Q: The target is a GNAT family protein from Flavobacterium, with this sequence: MCYPFLIIDKATNQVAGSTRYGYLNHASQKCEIGWTWYGKDFQRTGLNKACKYELLNFGFEKIQFNRIQFSADLENTRSQNAIEKLGAVKEGLFRNNYIDSEGKSKDDVYYSIILEEWENTKCEYFGEFV

The starting binder is an antibody Fv: VH: QVQLQQSGPELVRPGVSVKISCKGSGYTFTDYDMHWVKQSHAESLEWIGVIVTAAGKANYNQKFKDKATMTVDISSSTAYLELARLTSEDSAIYYCAREDPSARGFAYWGQGTLVTVSS VL: DIVMTQTPKFLLVSAGDKVTITCKASQSVYKVLTWYQQKPGQSPKLLIYYASNRYTGVPDRFTGSGYGTDFTFTISTVQAEDLAVYFCQQNMKLPKTFGGGTKVEIK

A model of the two together, with the target as the first chain:
Amino acid sequence: MCYPFLIIDKATNQVAGSTRYGYLNHASQKCEIGWTWYGKDFQRTGLNKACKYELLNFGFEKIQFNRIQFSADLENTRSQNAIEKLGAVKEGLFRNNYIDSEGKSKDDVYYSIILEEWENTKCEYFGEFV
Amino acid sequence: QVQLQQSGPELVRPGVSVKISCKGSGYTFTDYDMHWVKQSHAESLEWIGVIVTAAGKANYNQKFKDKATMTVDISSSTAYLELARLTSEDSAIYYCAREDPSARGFAYWGQGTLVTVSS
Amino acid sequence: DIVMTQTPKFLLVSAGDKVTITCKASQSVYKVLTWYQQKPGQSPKLLIYYASNRYTGVPDRFTGSGYGTDFTFTISTVQAEDLAVYFCQQNMKLPKTFGGGTKVEIK
């Protein structure tokens, strides 16, 4: 189950991209944030961090997830670095965890933020939004 | 090459303030936060706080809230630590430090700034 | 604040000896535990992260282990250049806190 979101830039009132909660598991109160893209004019603008903050804050504060996870392809160091800068804790490598658009099996690196961390993570890594 | 270059040693009288600088080079300064650490003696490392370099928003260890002020100048890629109303207990080496997010640890340290408060 | 209790405070060893240093957290820090080496007159150097991973360029004689509250740092065969103070640090919760340090001397 997933919940997609449109990302709208307030300054231009334009659709800037999309993201989602995926792998939503109500019984375990967990999800993944991912499947995020931005239009070219909105890349490298700080929008990604602001969007991740809003999804993390809503997920922990309103939905009350216990766990929010992130994944990135093992070879995608840019995405891994972006996740690490959110203060997510690296958990491990999942071998052959998905099939790419070319039909090739790919490895993922997994990260998470858990509920008991959120207040600390918010203050340390998202202080500009608090 | 990531480098953190700190200002030189300070010898000051009690009751004055001192301001220490830390210039970051070899990376995009606003992409990483800056931390400050006090070393009073060989076995005493204390985290002072972190400043979000992109926004200038600081989060202090409560112990240092009334002693330390962290600021940044984005245009010069420089972080500052100001220590107010100095006493002999403030005599220490002060480091700036930056995380490597992949290690979630301080991989990069300035050379340290010795502050000596003479009585 | 999470208190990091590091033992021993001091070790005097011979070259080739095994060094073991322990660090105990007052509450769980999962695996978010870092070990630093600080040689005389130098800044701290990151050796071990996430409790057990060696940082780039760190020799394999340096190892770490642990999870939760109890952590161990080991130098398998100590060398003369390993004379330093070693610190653990938890990086899970603010304020970030360090152990009290272990001074290792080589006789």
């Amino acid at each position: 189950m997933c919940y997609p979101f449109l990302i709208i830039d307030k300054a231009t009132n334009q659709v800037a991209g999309s993201t989602r909660y995926g792998y939503l598991n109500h019984a375990s109160q967990k999800c993944e944030i991912g499947w995020t893209w931005y239009g070219k004019d909105f890349q490298r603008t700080g929008l990604n961090k602001a969007c991740k903050y809003e999804l993390l804050n809503f997920g922990f504060e309103k939905i009350q997830f216990n766990r929010i996870q992130f994944s990135a392809d093992l070879e995608n160091t840019r995405s891994q670095n972006a996740i690490e800068k959110l203060g997510a804790v690296k958990e491990g490598l999942f071998r052959n965890n998905y099939i790419d658009s070319e039909g090739k099996s790919k490895d993922d690196v997994y990260y998470s933020i858990i509920l008991e961390e959120w207040e600390n993570t918010k203050c340390e890594y998202f202080g500009e939004f608090v | 090459q990531v480098q953190l270059q700190q200002s030189g040693p300070e010898l000051v009288r009690p009751g004055v303030s001192v301001k220490i600088s830390c210039k970051g080079s070899g990376y995009t300064f606003t992409d990483y936060d800056m931390h400050w650490v006090k070393q009073s003696h060989a076995e005493s490392l204390e985290w002072i706080g972190v400043i979000v370099t992109a926004a200038g928003k600081a989060n202090y260890n409560q112990k240092f809230k009334d002693k330390a002020t962290m600021t940044v100048d984005i245009s010069s890629s420089t972080a500052y630590l100001e220590l107010a109303r100095l006493t002999s207990e403030d005599s220490a080496i002060y480091y700036c430090a930056r995380e490597d997010p992949s290690a979630r640890g301080f991989a990069y340290w300035g050379q340290g700034t010795l502050v000596t408060v003479s009585s | 604040d999470i208190v990091m209790t590091q033992t021993p405070k001091f070790l005097l060893v011979s070259a080739g000896d095994k060094v073991t240093i322990t660090c105990k957290a007052s509450q769980s820090v999962y695996k978010v535990l870092t070990w630093y080496q600080q040689k005389p007159g130098q800044s701290p150097k990151l050796l071990i992260y996430y409790a057990s991973n060696r940082y780039t360029g760190v020799p394999d004689r340096f190892t770490g282990s642990g999870y939760g509250t109890d952590f161990t740092f080991t130098i398998s065969t100590v060398q003369a250049e390993d004379l330093a103070v070693y610190f653990c640090q938890q990086n899970m919760k603010l304020p970030k806190t360090f152990g009290g340090g272990t001074k290792v001397e080589i006789k």

Where do they meet?

A: Mainly along a helical stretch of the target from Glu116 to Glu128, rich in glutamates, and a neighbouring patch from Glu84 to Lys90. Every structure here, and every gain, loss or tie, is a computed estimate rather than a measurement. H: and L: mark the binder's heavy and light chains, each numbered sequentially, and unprefixed residues are the target's.

Q: Do H:D33I and L:M92F make this binder stickier to the target?

A: Yes, it is predicted to be stickier, and this mutant becomes the running best. H:Asp33 only grazes Glu124, whereas H:Ile33 rests against Tyr125. L:Phe92 keeps the methionine's contact with Glu117 and adds Ile114. Removing an acid near Glu124 and widening the packing may both help, but their shares cannot be separated.

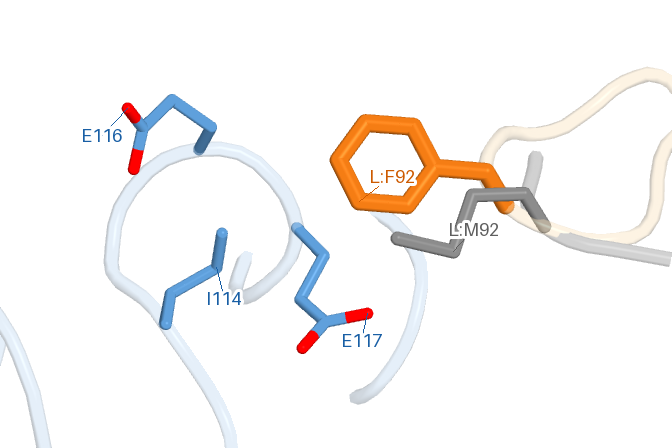
L:M92F is shown with the old side chain gray, the new one orange, and target residues Ile114, Glu116 and Glu117 blue. Only one of the repeated predictions is pictured each time, with dashes for its possible hydrogen bonds; only those that persist from model to model count as bonds in the text.

Q: Is binding enhanced by H:R104K with L:Y30R?

A: No, predicted binding is greatly diminished. In the running best, H:Arg104 hydrogen-bonds to the Gly87 backbone and forms a salt bridge with Glu117, while L:Tyr30 lies against Ile114. Lysine keeps the charge but may not span both partners. The mutant has no reliable pose, so its contacts are unknown.

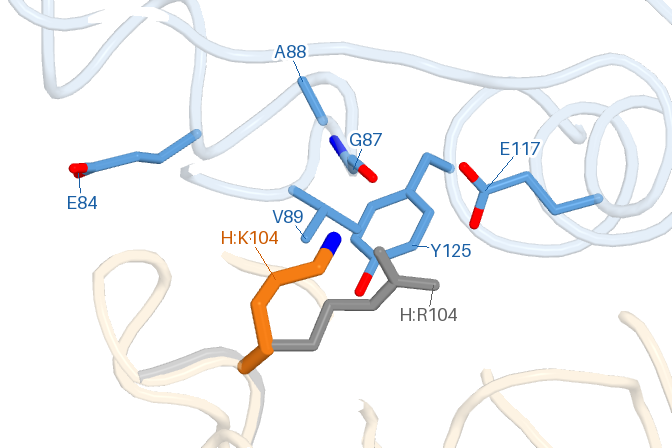
H:R104K is overlaid on the earlier pose, near Gly87 and Glu117.

Q: How would you describe the impact of H:H35K and H:R104M?

A: Strongly negative, by prediction. The swaps replace a histidine touching Glu124 and the arginine linking Gly87 to Glu117. Methionine cannot form that salt bridge, though no dependable pose emerges to show what happens instead.

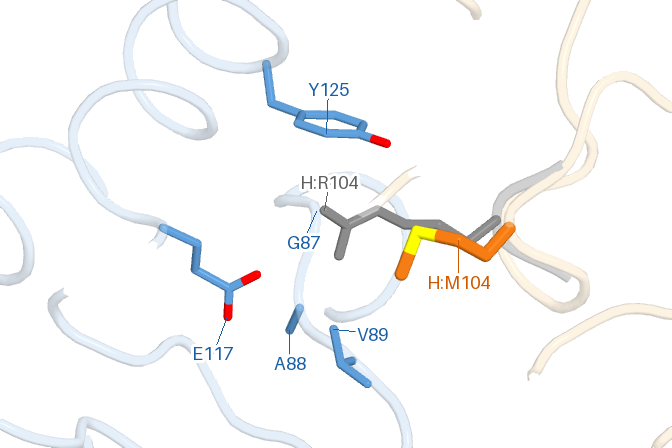
H:R104M is laid onto the earlier pose, beside Gly87, Val89 and Glu117.

Q: Compared with the running best, do H:V52N, L:Y30F and L:Y50W improve binding?

A: No, modelled binding declines sharply, and the binder's placement becomes uncertain. Beforehand, H:Val52 makes only glancing contacts, L:Tyr30 meets Ile114, and L:Tyr50 covers Val89 and Lys90 while hydrogen-bonding to the Lys90 backbone. Tryptophan is bulkier and lacks the hydroxyl, but any of the three swaps could be responsible.

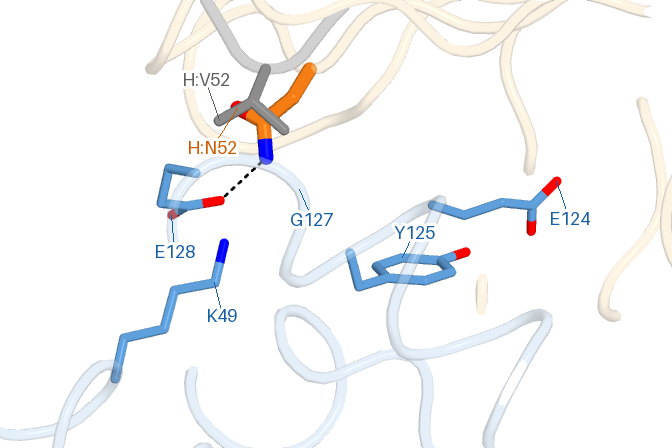
H:V52N is shown with Lys49, Glu124, Gly127 and Glu128.

Q: Does L:K93L make the binder stickier?

A: Yes, stickier in the prediction, and the swap joins the running best. L:Lys93 lies against Asn120; the leucine touches both Asn120 and Glu117, and neighbouring L:Phe92 gains Glu116. Despite the acids nearby, this position seems to reward nonpolar packing over positive charge.

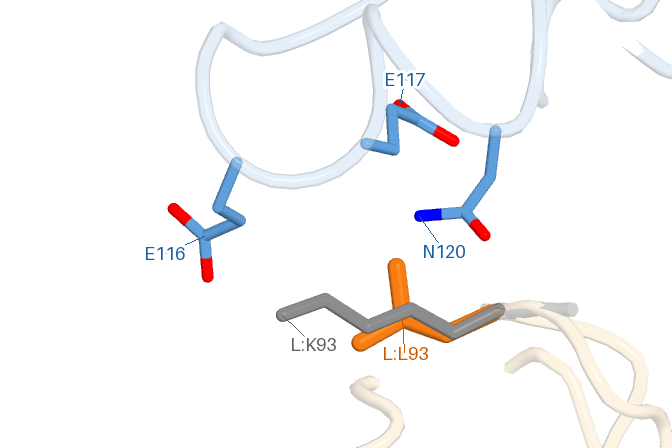
L:K93L appears beside Glu116, Glu117 and Asn120.

Q: Is binding enhanced by H:Y32D plus H:R104G?

A: No, it is predicted to be much diminished, with no trustworthy pose. The ring resting on Lys85 gives way to a short acid, and glycine leaves no side chain to reach Gly87 or Glu117. Either loss could matter.

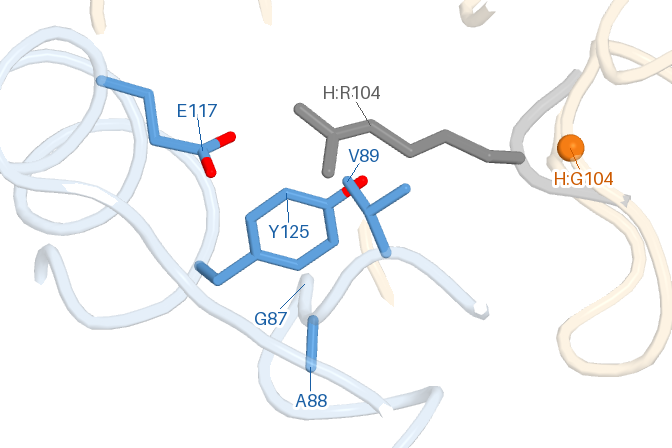
H:R104G is superimposed on the earlier pose, near Gly87 and Glu117.

Q: What is the impact of H:S102K?

A: Most likely negligible, as computed, so the running best stands. Serine and lysine alike only brush Glu84, and the added charge finds no steady partner.

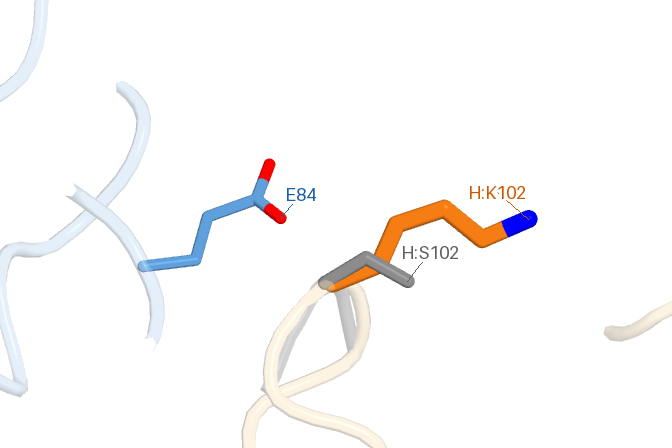
H:S102K is shown next to Glu84.

Q: Against the running best, do H:H35D, H:N59R and L:L94F improve binding?

A: No, expected binding falls steeply. H:Arg59 still meets Cys123, and L:Phe94 still meets Asn120 and Glu124, but the leucine's backbone hydrogen bond to Asn120 is gone. H:Asp35 puts a negative charge close to Glu124, and packing on Lys85 and Tyr125 is lost elsewhere. Repulsion and a poorer fit may both contribute.

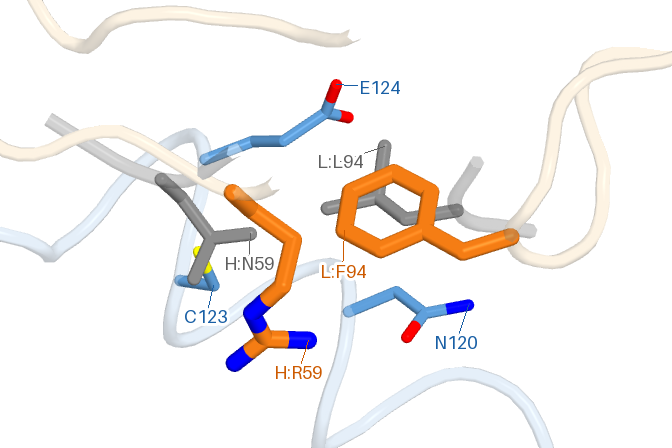
L:L94F and H:N59R appear with Asn120, Cys123 and Glu124.

Q: Does H:V52Y make the binder stickier?

A: No, it is modelled as less sticky. Where valine hardly reaches the target, tyrosine packs broadly and hydrogen-bonds to the backbone of Cys123, Glu124 and Gly127. However, H:Ile33 and H:Val50 lose Glu124, and H:Ala55 loses Glu128. The large ring may win its contacts at its neighbours' expense.

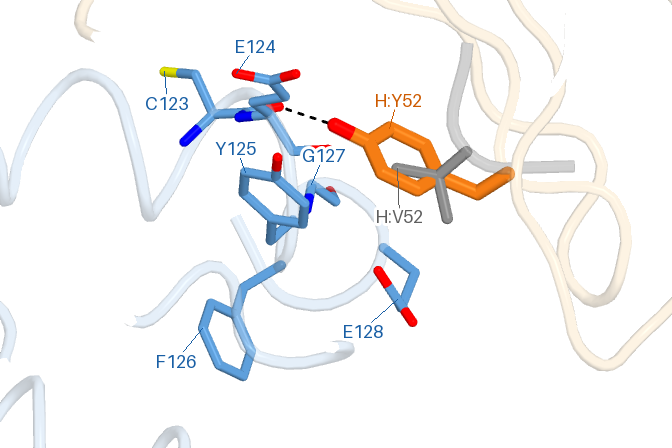
H:V52Y is shown with the target stretch from Cys123 to Glu128.

Q: Is binding enhanced by H:R104I alone?

A: No, computed binding is greatly diminished. Isoleucine leans on Val89 but makes neither the Gly87 hydrogen bond nor the Glu117 salt bridge. The binder shifts, giving up packing on Lys85 and Ile114. This lone swap suggests that the arginine's long, charged side chain anchors the pose.

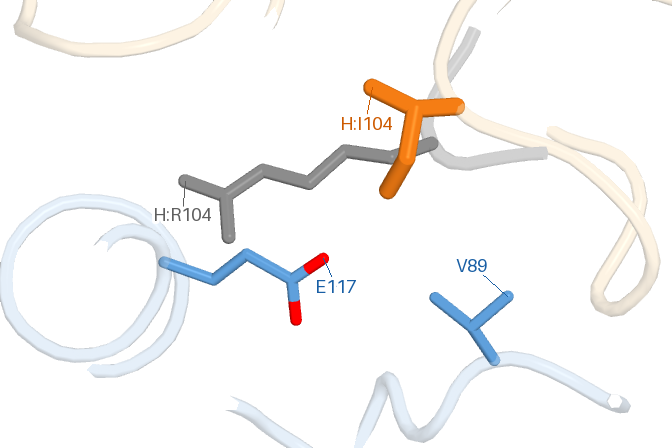
H:R104I is shown near Val89 and Glu117, with the old binder laid onto the new pose.

Q: How would you describe the impact of H:D100E, H:S102P and L:L93K?

A: Very negative, according to the prediction, and no convincing pose is found. H:Asp100 has no steady contact and H:Ser102 only skims Glu84, though proline could distort their loop. L:L93K also undoes the favourable leucine against Glu117 and Asn120.

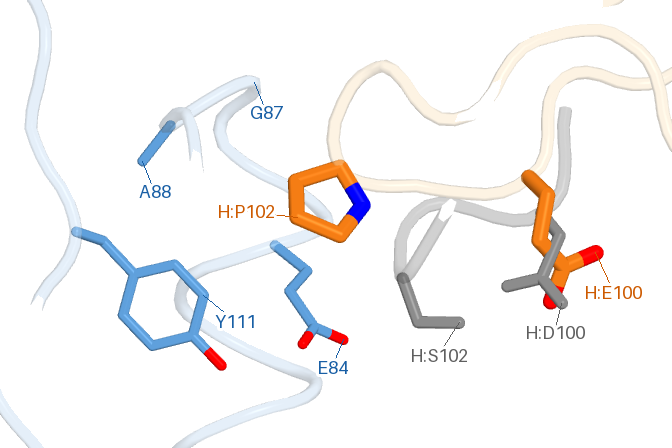
H:S102P and H:D100E are overlaid on the earlier pose, with Glu84, Gly87, Ala88 and Tyr111.

Q: Does L:L94M improve on the running best?

A: No, predicted binding is on a par, and the running best is unchanged. Methionine preserves the packing on Asn120 and Glu124 and the backbone hydrogen bond to Asn120. Elsewhere, H:Arg104 gains a hydrogen bond to Tyr125 while L:Phe92 loses Ile114 and Glu116, perhaps an even trade.

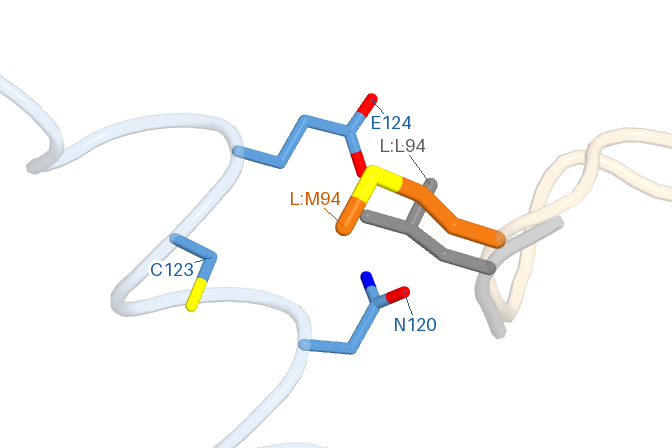
L:L94M appears beside Asn120, Cys123 and Glu124.

Q: Do H:I33S, H:T53P and H:A54I make the binder stickier?

A: No, it is computed to be about equally sticky, so these are not kept. H:Ser33 exchanges packing on Glu124 and Tyr125 for a hydrogen bond to the Glu124 backbone. H:Ile54 newly reaches Glu128, while H:Pro53, like the threonine, makes no lasting contact.

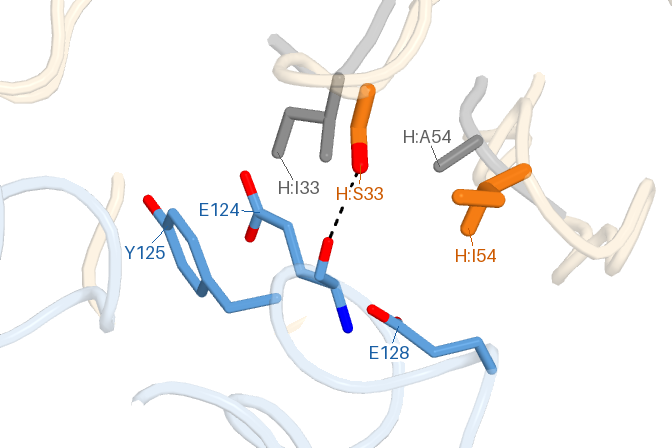
H:I33S and H:A54I are shown with Glu124, Tyr125 and Glu128.

Q: Is binding enhanced by H:R104M, L:K31Q and L:L94S?

A: No, it is diminished in the model. H:Met104 touches Val89 in place of the arginine's two polar links, a plausible cost. L:Gln31 retains the hydrogen bond to the Lys90 backbone. L:Ser94 keeps its backbone bond to Asn120 but trades the leucine's packing for a hydrogen bond to Glu124.

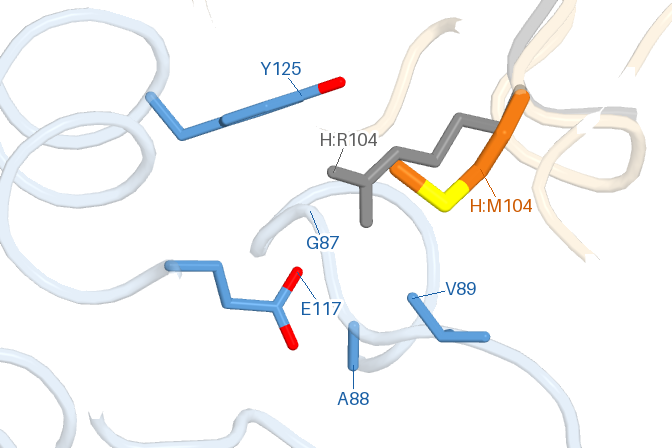
H:R104M appears with Gly87, Val89 and Glu117.

Q: What impact do H:D31P, L:F92V and L:L94M have?

A: A negative one is predicted. L:Phe92 covers Ile114, Glu116 and Glu117, whereas the smaller valine only grazes Glu116 and Asn120. The pose moves, with H:Pro31 meeting Asn81 and L:Met94 packing against Cys123 instead of Asn120 and Glu124. Losing the ring is a reasonable suspect, though it is not isolated.

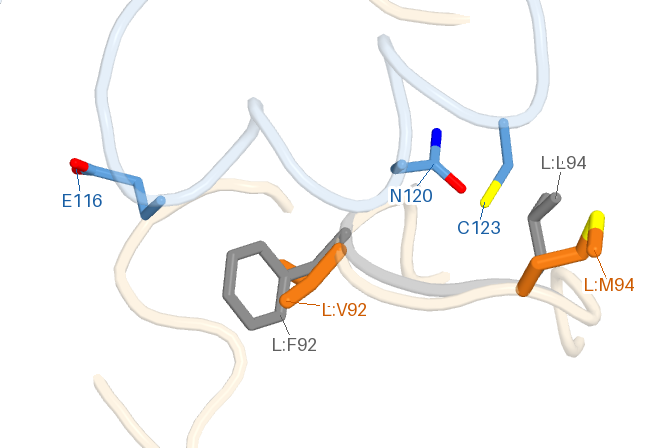
L:L94M and L:F92V are shown near Glu116, Asn120 and Cys123, with the old binder laid onto the new pose.

Q: Compared with the running best, is binding improved by H:V50Y and H:R104V?

A: No, predicted binding drops a long way, and the mutant cannot be placed with confidence. Tyrosine may crowd the spot where H:Val50 meets Glu124, and a short, uncharged valine cannot reproduce the arginine's links to Gly87 and Glu117.

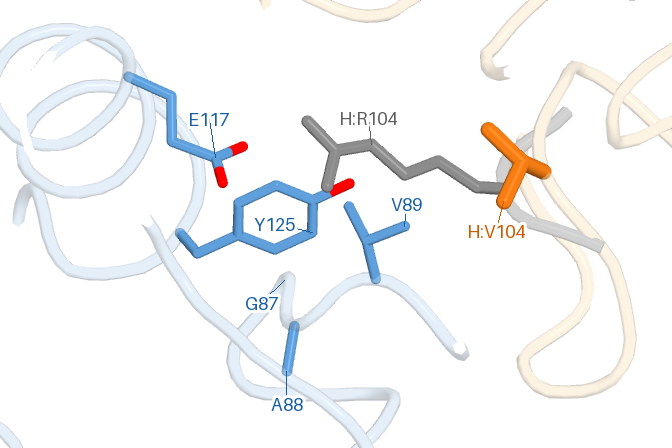
H:R104V is overlaid on the earlier pose, near Gly87, Val89 and Glu117.

Q: Do H:I33N, H:S102K and L:L94M make the binder stickier?

A: Yes, it is predicted to be stickier, and all three enter the running best. H:Asn33 replaces packing on Glu124 and Tyr125 with a hydrogen bond to the Glu124 backbone. H:Lys102 still only brushes Glu84, L:Met94 holds on to Asn120, and H:Tyr32 gains a hydrogen bond to Lys85. H:S102K and L:L94M are each neutral alone, which points to the asparagine or the combination. Since H:Ser33 makes the same bond in a neutral mutant, the contacts do not fully explain the gain.

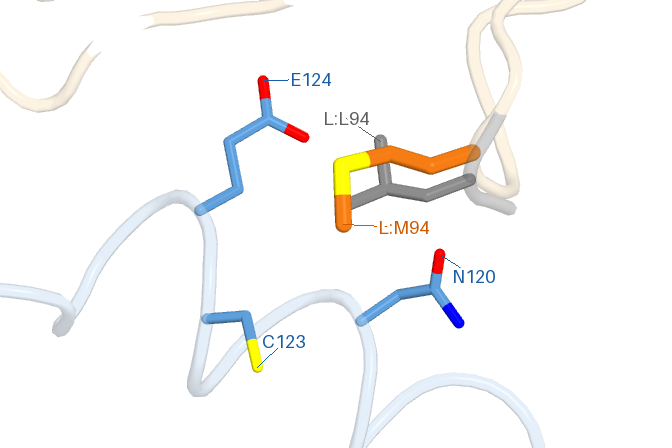
L:L94M is shown with Asn120, Cys123 and Glu124.

Q: Which design is best overall?

A: That last mutant, which differs from the start by H:D33N, H:S102K, L:M92F, L:K93L and L:L94M. It is predicted to bind far better than the start, with a confidently modelled interface. Its sequence is: VH: QVQLQQSGPELVRPGVSVKISCKGSGYTFTDYNMHWVKQSHAESLEWIGVIVTAAGKANYNQKFKDKATMTVDISSSTAYLELARLTSEDSAIYYCAREDPKARGFAYWGQGTLVTVSS VL: DIVMTQTPKFLLVSAGDKVTITCKASQSVYKVLTWYQQKPGQSPKLLIYYASNRYTGVPDRFTGSGYGTDFTFTISTVQAEDLAVYFCQQNFLMPKTFGGGTKVEIK

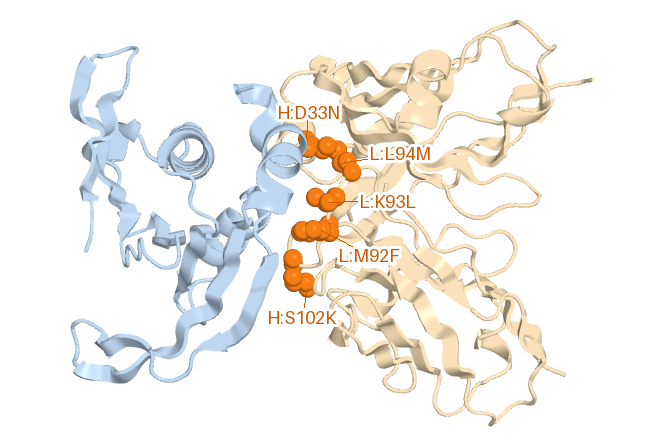
The whole final complex shows the target pale blue, the binder pale orange, and side chains that differ from the start as orange spheres.

Q: What does this target want from a binder?

A: The predictions most clearly favour H:Arg104, bridging the Gly87 backbone and Glu117. Every mutant replacing it fares worse, although only the isoleucine swap is isolated. They also favour sizeable nonpolar side chains against the helix from Glu116 to Asn120: L:Phe92, L:Leu93, and either L:Leu94 or L:Met94, with the backbone bond to Asn120 intact.

Near Glu124, the preferred design has neutral H:Asn33, compact H:Val52 and a salt bridge from L:Lys96. On the other patch it keeps H:Tyr32 on Lys85 and L:Tyr50 on Val89 and Lys90, though neither is varied alone.

The predictions argue against a bulky ring replacing H:Val52 and, more tentatively, against adding an acid beside Glu124 or shrinking L:Phe92. Even on this acidic surface, extra positive charge or extra contacts do not guarantee better predicted binding.